Researcher: The binder covers a helix and a neighbouring strand on a DUF4242 domain-containing protein from a Gemmatimonadales bacterium.

The target sequence is MADVILERSFDPPLTDELLTELTHRFSPCLDRNGVRWIRSHLSKDRRRLICHFQAPDAGALRSALRQARIEHERVWSSRILEP

The starting minibinder is SKVYKAPDSPEEAKQLAKDFIDYLKKEGKKASKEEVLSFLNAIRESSLKNGLPSSLMPYFFEARLKAERGASADELAKIAKKGYKAMKAYLASQ

Co-folded model of the target and the binder:
């Protein structure tokens, strides 16, 4: 399992309605690809979203995004650093 | 307010979702936002710990968003019931 990051931008800003719709659409595709949603950080202006997933690899997350028809800026593998 | 602990099994996670619904129905307007969020945190933590499918969680995520905006206990219970039903169906299929 790898820690994979998804970067997204929203213009107009992300509404709770759209977030709910995306979550319902995305979740079955996450399951299909063995991806788990861990945590996300939404900017205060709701224009930037950084999501953390655990997945077999970044390709698994990209496959889930494609199947869910979700646009994104970047997907990359990461390593967690804690103080 | 009471802080709920994340259960250690999928069956207990399902029971926690039912307990959440029962709490909402019993307390109605008296339900505390802090206790609602504590239930939802425990459901989230338990589902991650116990490896529950992501497709079960959007209902509880939606309930959290609505709770943060002050949705009624009745509205939250309706949403949570969909999540609970999905959990029941998943566990029955295992």
């Amino acid at each position: 399992m790898a820690d994979v990051i998804l970067e997204r931008s929203f213009d107009p800003p992300l509404t709770d309605e759209l977030l709910t719709e995306l979550t319902h659409r995305f979740s079955p595709c996450l399951d299909r690809n063995g991806v788990r949603w861990i945590r996300s950080h939404l900017s205060k202006d709701r224009r930037r979203l950084i999501c953390h997933f655990q997945a077999p690899d970044a390709g698994a997350l990209r496959s889930a995004l494609r199947q869910a028809r979700i646009e994104h800026e970047r997907v990359w593998s990461s390593r967690i650093l804690e103080p | 307010s009471k802080v709920y602990k994340a259960p250690d099994s999928p069956e207990e996670a399902k029971q926690l979702a039912k307990d959440f619904i029962d709490y909402l129905k019993k307390e109605g307007k008296k339900a505390s936002k802090e206790e609602v969020l504590s239930f939802l945190n425990a459901i989230r933590e338990s589902s991650l710990k116990n490896g529950l499918p992501s497709s079960l969680m959007p209902y509880f995520f939606e309930a959290r968003l609505k709770a943060e905006r002050g949705a009624s206990a009745d509205e939250l219970a309706k949403i949570a019931k969909k999540g609970y039903k999905a959990m029941k169906a998943y566990l029955a299929s295992q």

How do they meet?

Modeller: The binder's third helix lies along the target surface from Asp16 to Asp31, with binder Phe61 against target Leu19, Thr23 and Trp37. From the second helix, binder Arg44 hydrogen-bonds to the backbone of target Ile38. All structures and effects here come from a predictive model, and real binding may differ.

Researcher: Taking the best design so far as the parent each time, what does arginine in place of binder Leu52 do?

Modeller: Leu52 sits in the loop before the third helix and makes no lasting contact with the target. The mutation is predicted to be severely damaging. The variant has no reliable docked position, so contacts cannot explain the loss.

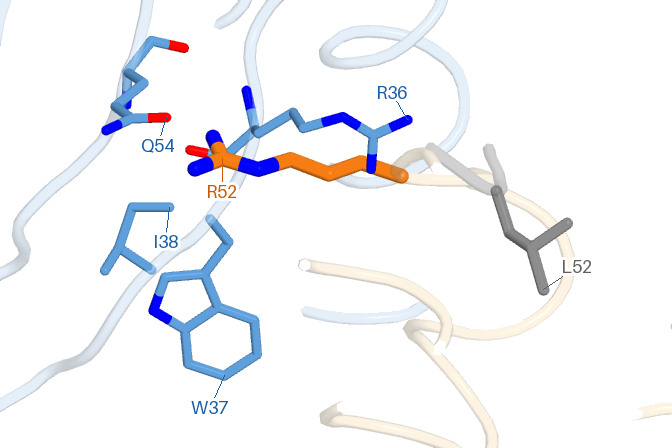
Arginine in place of Leu52 near target Arg36, Trp37 and Ile38, with the old side chain gray, the new one orange and target residues blue. In every panel, a dashed line is a polar contact in that particular model; the text follows the consensus of the predictions, so the two can differ.

Researcher: What about glutamate in place of Ser54?

Modeller: This serine, early in the third helix, rests against target Ser27 and Leu30, and its backbone hydrogen-bonds to Asp31. Computed binding goes down sharply. The binder shifts, leaving Glu54 paired with target Arg8, touching Leu22 and close to the like-charged Glu71, while binder Arg44 loses its bond to Ile38. A longer, negative side chain probably cannot settle beside Asp31.

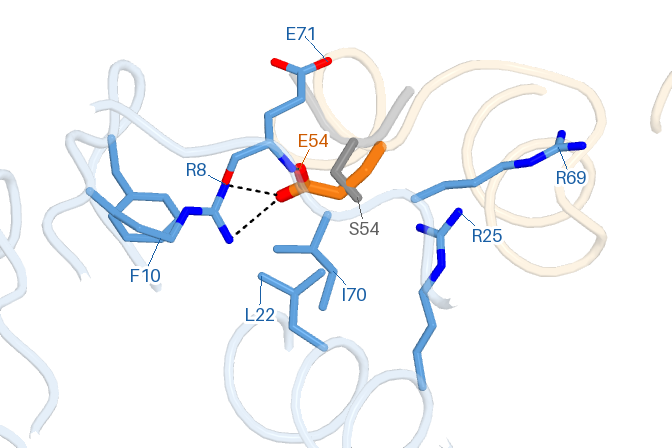
Glutamate in place of Ser54, with target Arg8, Leu22 and Glu71.

Researcher: And valine in place of Tyr59?

Modeller: The tyrosine, in the third helix, lies against target His24. Predicted affinity is far lower with valine, and no dependable arrangement of the complex emerges. A short, branched side chain may be unable to replace the ring's broad contact.

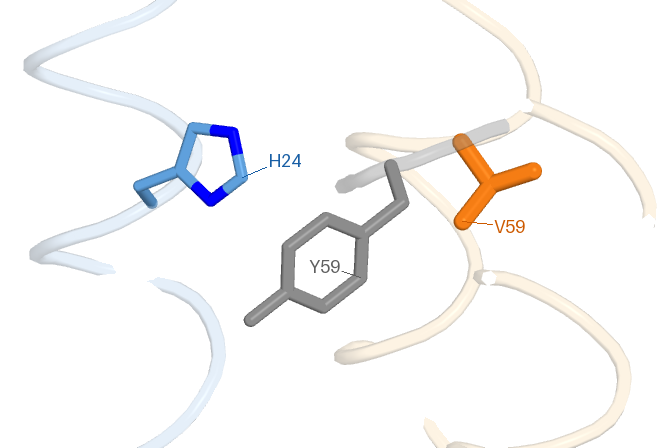
Valine in place of Tyr59, with target His24.

Researcher: How does leucine in place of Tyr59 compare?

Modeller: It replaces the same ring beside His24, and predicted affinity falls steeply. The binder's placement is again uncertain. Leucine is longer than valine and suits helices better, so the shared problem is plausibly the missing tyrosine ring.

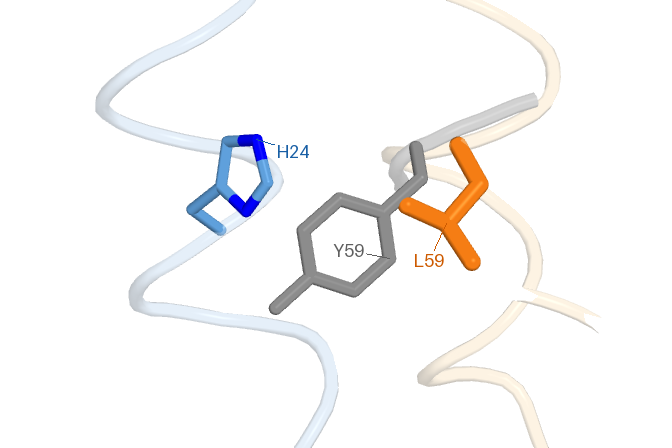
Leucine in place of Tyr59, with target His24.

Researcher: What happens with asparagine in place of Ser55?

Modeller: Ser55, in the third helix, touches target Pro28 and hydrogen-bonds to Asp31 through both backbone and side chain. The mutation is predicted to diminish binding greatly. Asn55 keeps the backbone bond, but loses the side-chain bond and leans on Ser27 instead of Pro28. Serine's short hydroxyl seems better placed to meet the carboxylate.

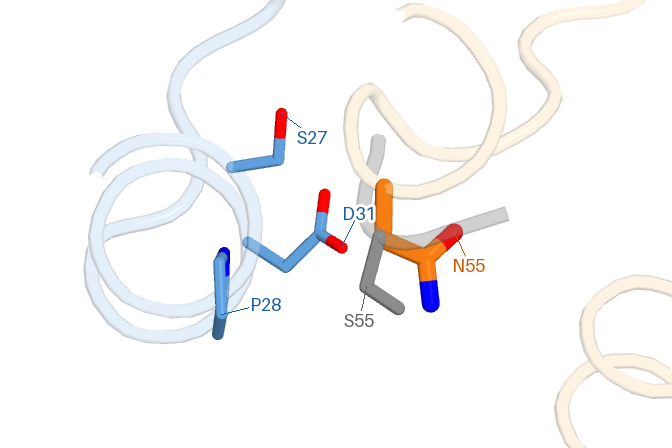
Asparagine in place of Ser55, with target Ser27, Pro28 and Asp31.

Researcher: What of lysine in place of Leu52?

Modeller: That loop leucine has no persistent partner on the target. Computed binding goes down a long way, and the model cannot place the binder with confidence. Repulsion from nearby target Arg36 is conceivable, but no contact demonstrates it.

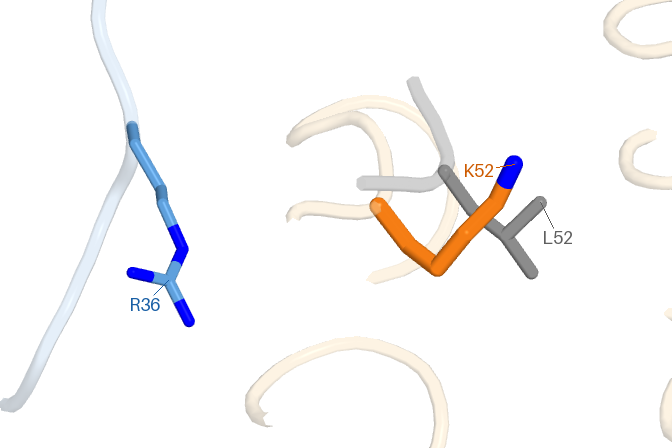
Lysine in place of Leu52, with target Arg36.

Researcher: And the opposite charge, aspartate in place of Leu52?

Modeller: The same leucine is removed, with no stable target contact to lose. Predicted affinity is much lower, again without a trustworthy pose. Since either charge does harm, simple repulsion is an inadequate explanation. The leucine may instead pack within the binder and hold the loop in shape.

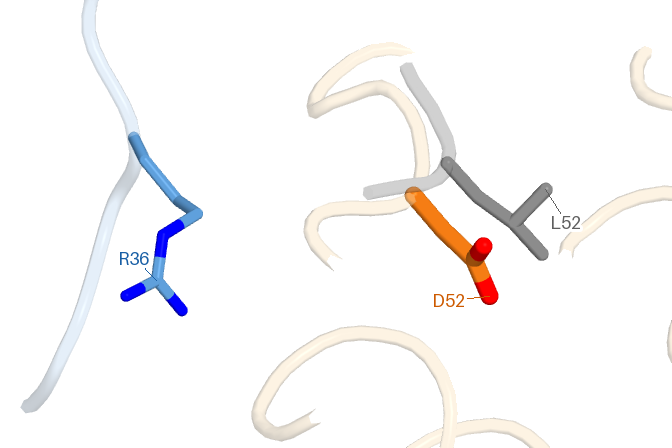
Aspartate in place of Leu52, with target Arg36.

Researcher: What does histidine in place of Leu65 do?

Modeller: Leu65, farther along the third helix, lies against target Asp16 and Leu19. The mutation is predicted to be heavily damaging, and the docking becomes uncertain. A polar ring is presumably a poorer neighbour for Leu19 than another leucine.

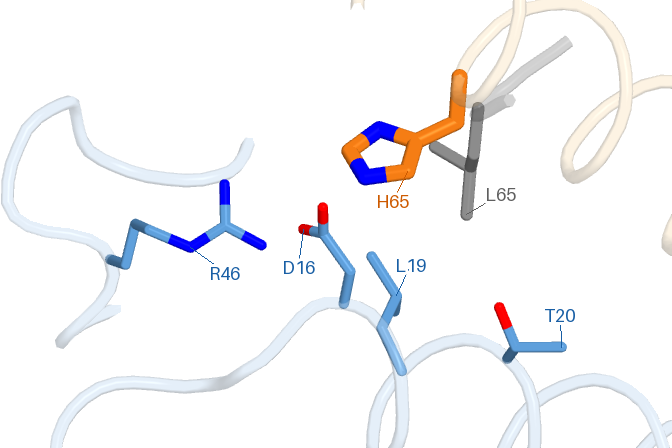
Histidine in place of Leu65, with target Asp16, Leu19 and Thr20.

Researcher: How about methionine in place of Pro58?

Modeller: This proline in the third helix meets target Thr23, His24 and Ser27. Methionine is predicted to be tolerated, with essentially no change, so the parent stays. It touches the same residues, suggesting that a flexible side chain can be accommodated but that its extra length adds little.

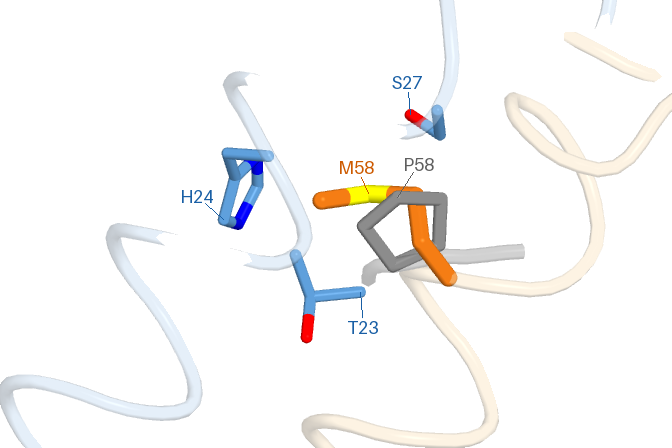
Methionine in place of Pro58, with target Thr23, His24 and Ser27.

Researcher: And histidine in place of Arg69?

Modeller: Arg69, late in the third helix, forms a salt bridge with target Asp16, although target Arg46 is also close. Predicted affinity falls markedly. His69 offers Asp16 a hydrogen bond instead, and binder Leu48 gains contact with target Ile38. These apparently cannot make up for the charge pair, as histidine is shorter and mostly neutral.

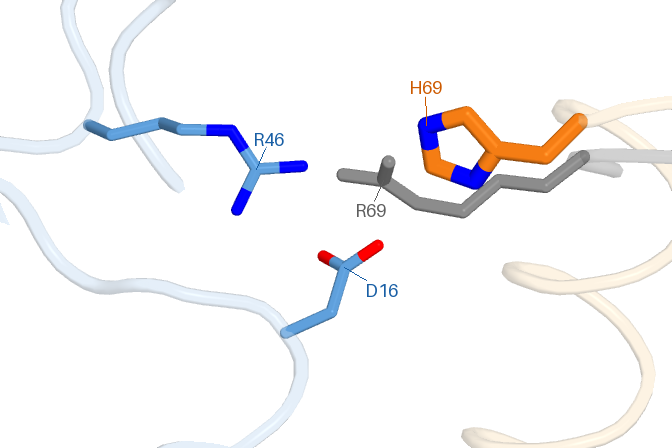
Histidine in place of Arg69, with target Asp16 and Arg46.

Researcher: What about aspartate in place of Gly51?

Modeller: Gly51 is in the loop beside Leu52 and has no regular contact with the target. The mutation is predicted to boost binding, and this variant becomes the parent. Asp51 forms a salt bridge with Arg36 on the target strand. The gain likely comes from reaching that positive charge while leaving the neighbouring leucine intact.

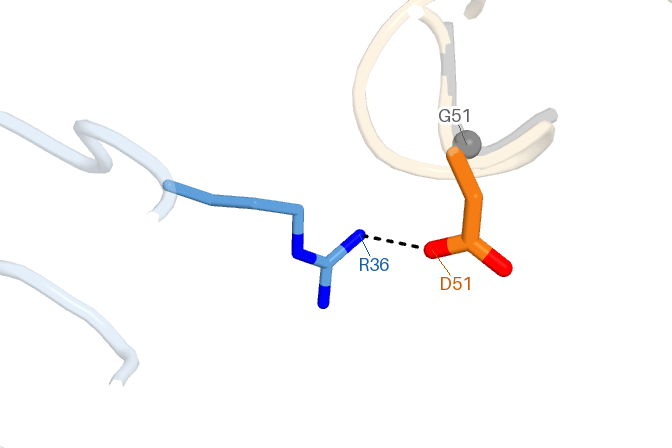
Aspartate in place of Gly51, with target Arg36.

Researcher: With Asp51 carried forward, what does alanine in place of Pro58 do?

Modeller: The proline still rests on target Thr23, His24 and Ser27. Predicted affinity rises, so alanine joins the parent. Ala58 touches only His24, while binder Glu62 regains a hydrogen bond to His24 that the starting design had but the Asp51 variant lacked. Methionine brought no gain in the earlier parent, so removing proline may not be enough. A small, helix-friendly residue may let the helices settle together.

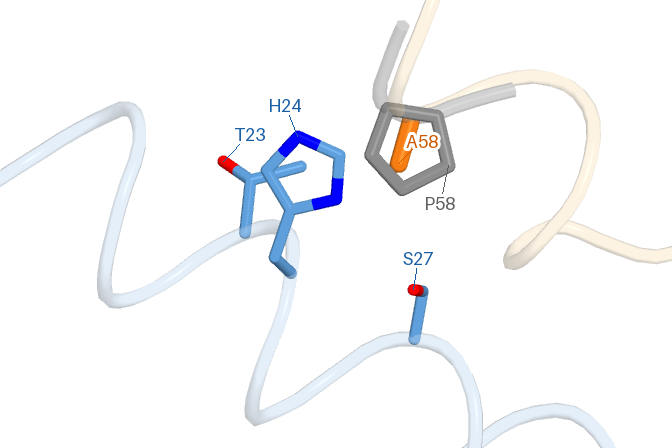
Alanine in place of Pro58, with target Thr23, His24 and Ser27.

Researcher: And methionine in place of Glu62?

Modeller: Glu62, midway along the third helix, lies against target Thr20 and makes that bond to His24. Computed binding goes down drastically. Met62 keeps the Thr20 contact but not the bond. Binder Tyr59 also leaves His24, and binder Ser54 trades its Ser27 contact for a bond to the backbone of target Val35. The glutamate probably helps keep the helices aligned.

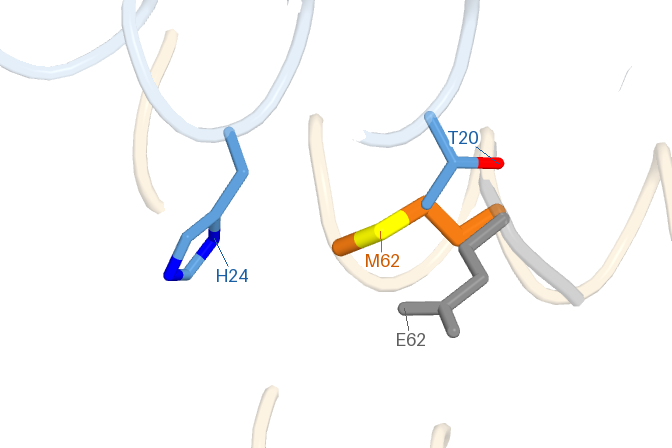
Methionine in place of Glu62, with target Thr20 and His24.

Researcher: What about glutamate in place of Lys88?

Modeller: Lys88 is in the fourth helix, away from the interface. Predicted affinity is about the same, and the mutation is not kept. The glutamate does not engage the target either, which likely explains why reversing the charge matters so little.

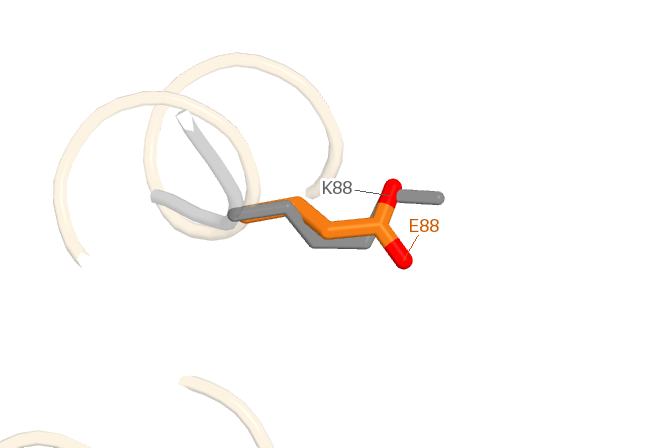
Glutamate in place of Lys88, with no target residue near enough to be drawn.

Researcher: How does lysine in place of Arg69 fare?

Modeller: In this parent, the arginine rests against target Asp16 and forms salt bridges with Asp16 and Glu17. The swap is predicted to be tolerated, with no real gain, so arginine stays. Lys69 keeps its packing and salt bridge with Asp16 but misses Glu17. Together with the histidine variant, this suggests that a positive charge reaching Asp16 is what counts.

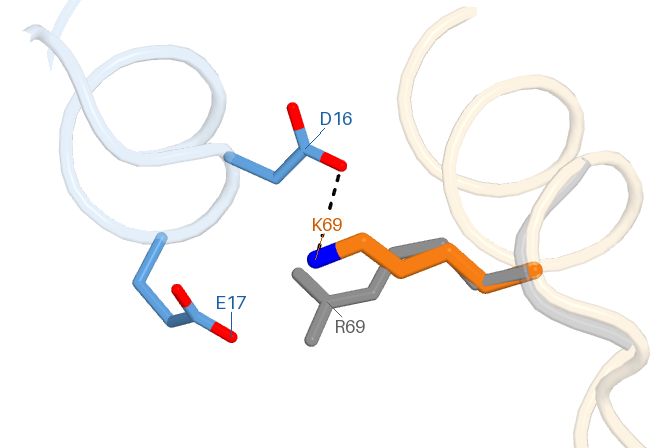
Lysine in place of Arg69, with target Asp16 and Glu17.

Researcher: And asparagine in place of Ser54?

Modeller: The serine touches target Ser27 and Leu30, with its backbone bonded to Asp31. The mutation is predicted to be advantageous and is carried forward. Asn54 keeps those contacts and adds a bond from its backbone to Ser27. Its side chain hydrogen-bonds to Asp31 and to the backbone of target Val35 and Trp37. Unlike glutamate, a compact, neutral amide can both donate and accept hydrogen bonds, which probably suits this junction of helix and strand.

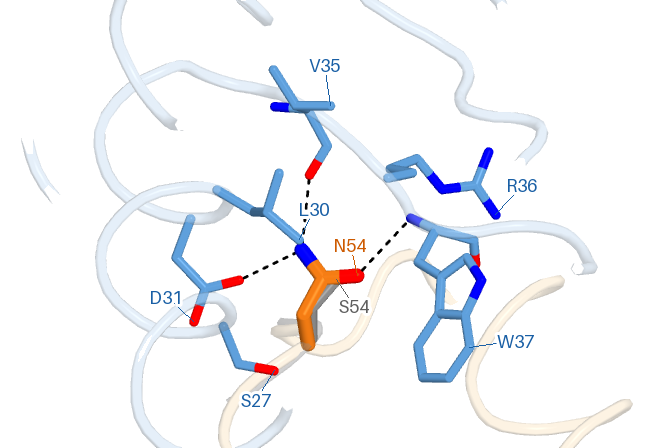
Asparagine in place of Ser54, with target Ser27, Leu30, Asp31, Val35 and Trp37.

Researcher: What does histidine in place of Leu65 do in this parent?

Modeller: The leucine still lies against target Asp16 and Leu19. Predicted affinity is lower, though the drop is smaller than before, and leucine stays. His65 touches both residues and hydrogen-bonds to Asp16, while binder Ser55 gains contact with target Pro28. However, binder Asn54 loses its backbone bond to Ser27, and binder Arg69 its salt bridge with Glu17. The intervening mutations may help hold the pose, but the ring seems to disturb the fit along the helix.

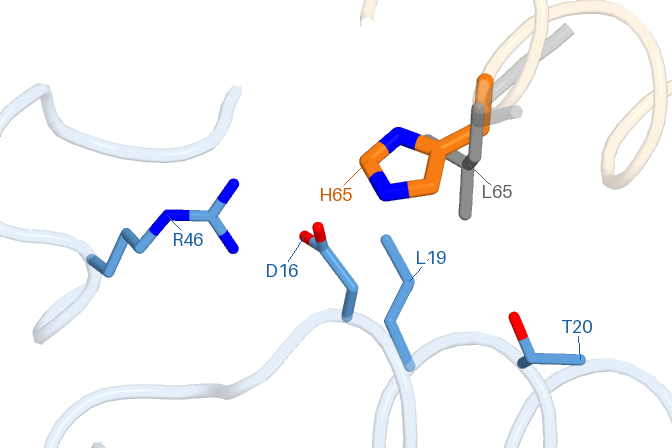
Histidine in place of Leu65 in the Asn54 parent, with target Asp16, Leu19 and Thr20.

Researcher: Which design is best overall?

Modeller: It combines Asp51, Asn54 and Ala58. Its interface is confidently modelled, and its predicted affinity is far higher than that of the starting design.

Its sequence is SKVYKAPDSPEEAKQLAKDFIDYLKKEGKKASKEEVLSFLNAIRESSLKNDLPNSLMAYFFEARLKAERGASADELAKIAKKGYKAMKAYLASQ

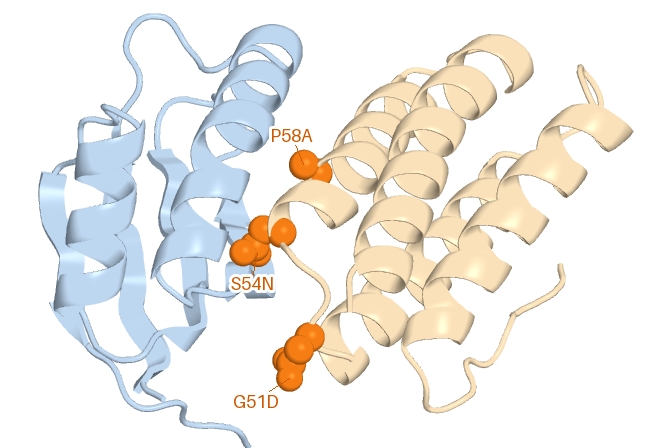
The final complex, with the target pale blue, the binder pale orange and the side chains that differ from the start as orange spheres.

Researcher: So what does this target want from a binder?

Modeller: The predictions favor a helix with matching chemistry along its length. At one end, binder position 69 needs a long, positive side chain for target Asp16, and position 65 prefers leucine against Leu19. Around target His24, they favor small alanine at 58, tyrosine at 59 and hydrogen-bonding glutamate at 62. At the other end, asparagine at 54 and serine at 55 engage target Asp31, with the asparagine also reaching the strand's backbone. Aspartate at 51 pairs with target Arg36. Binder Arg44 and Phe61 also remain in the interface, although no variant tests their importance.

The predictions argue against glutamate at 54, asparagine at 55, valine or leucine at 59, methionine at 62, and histidine at 65 or 69. They also favor keeping charge out of position 52, where leucine appears to matter even without steadily touching the target.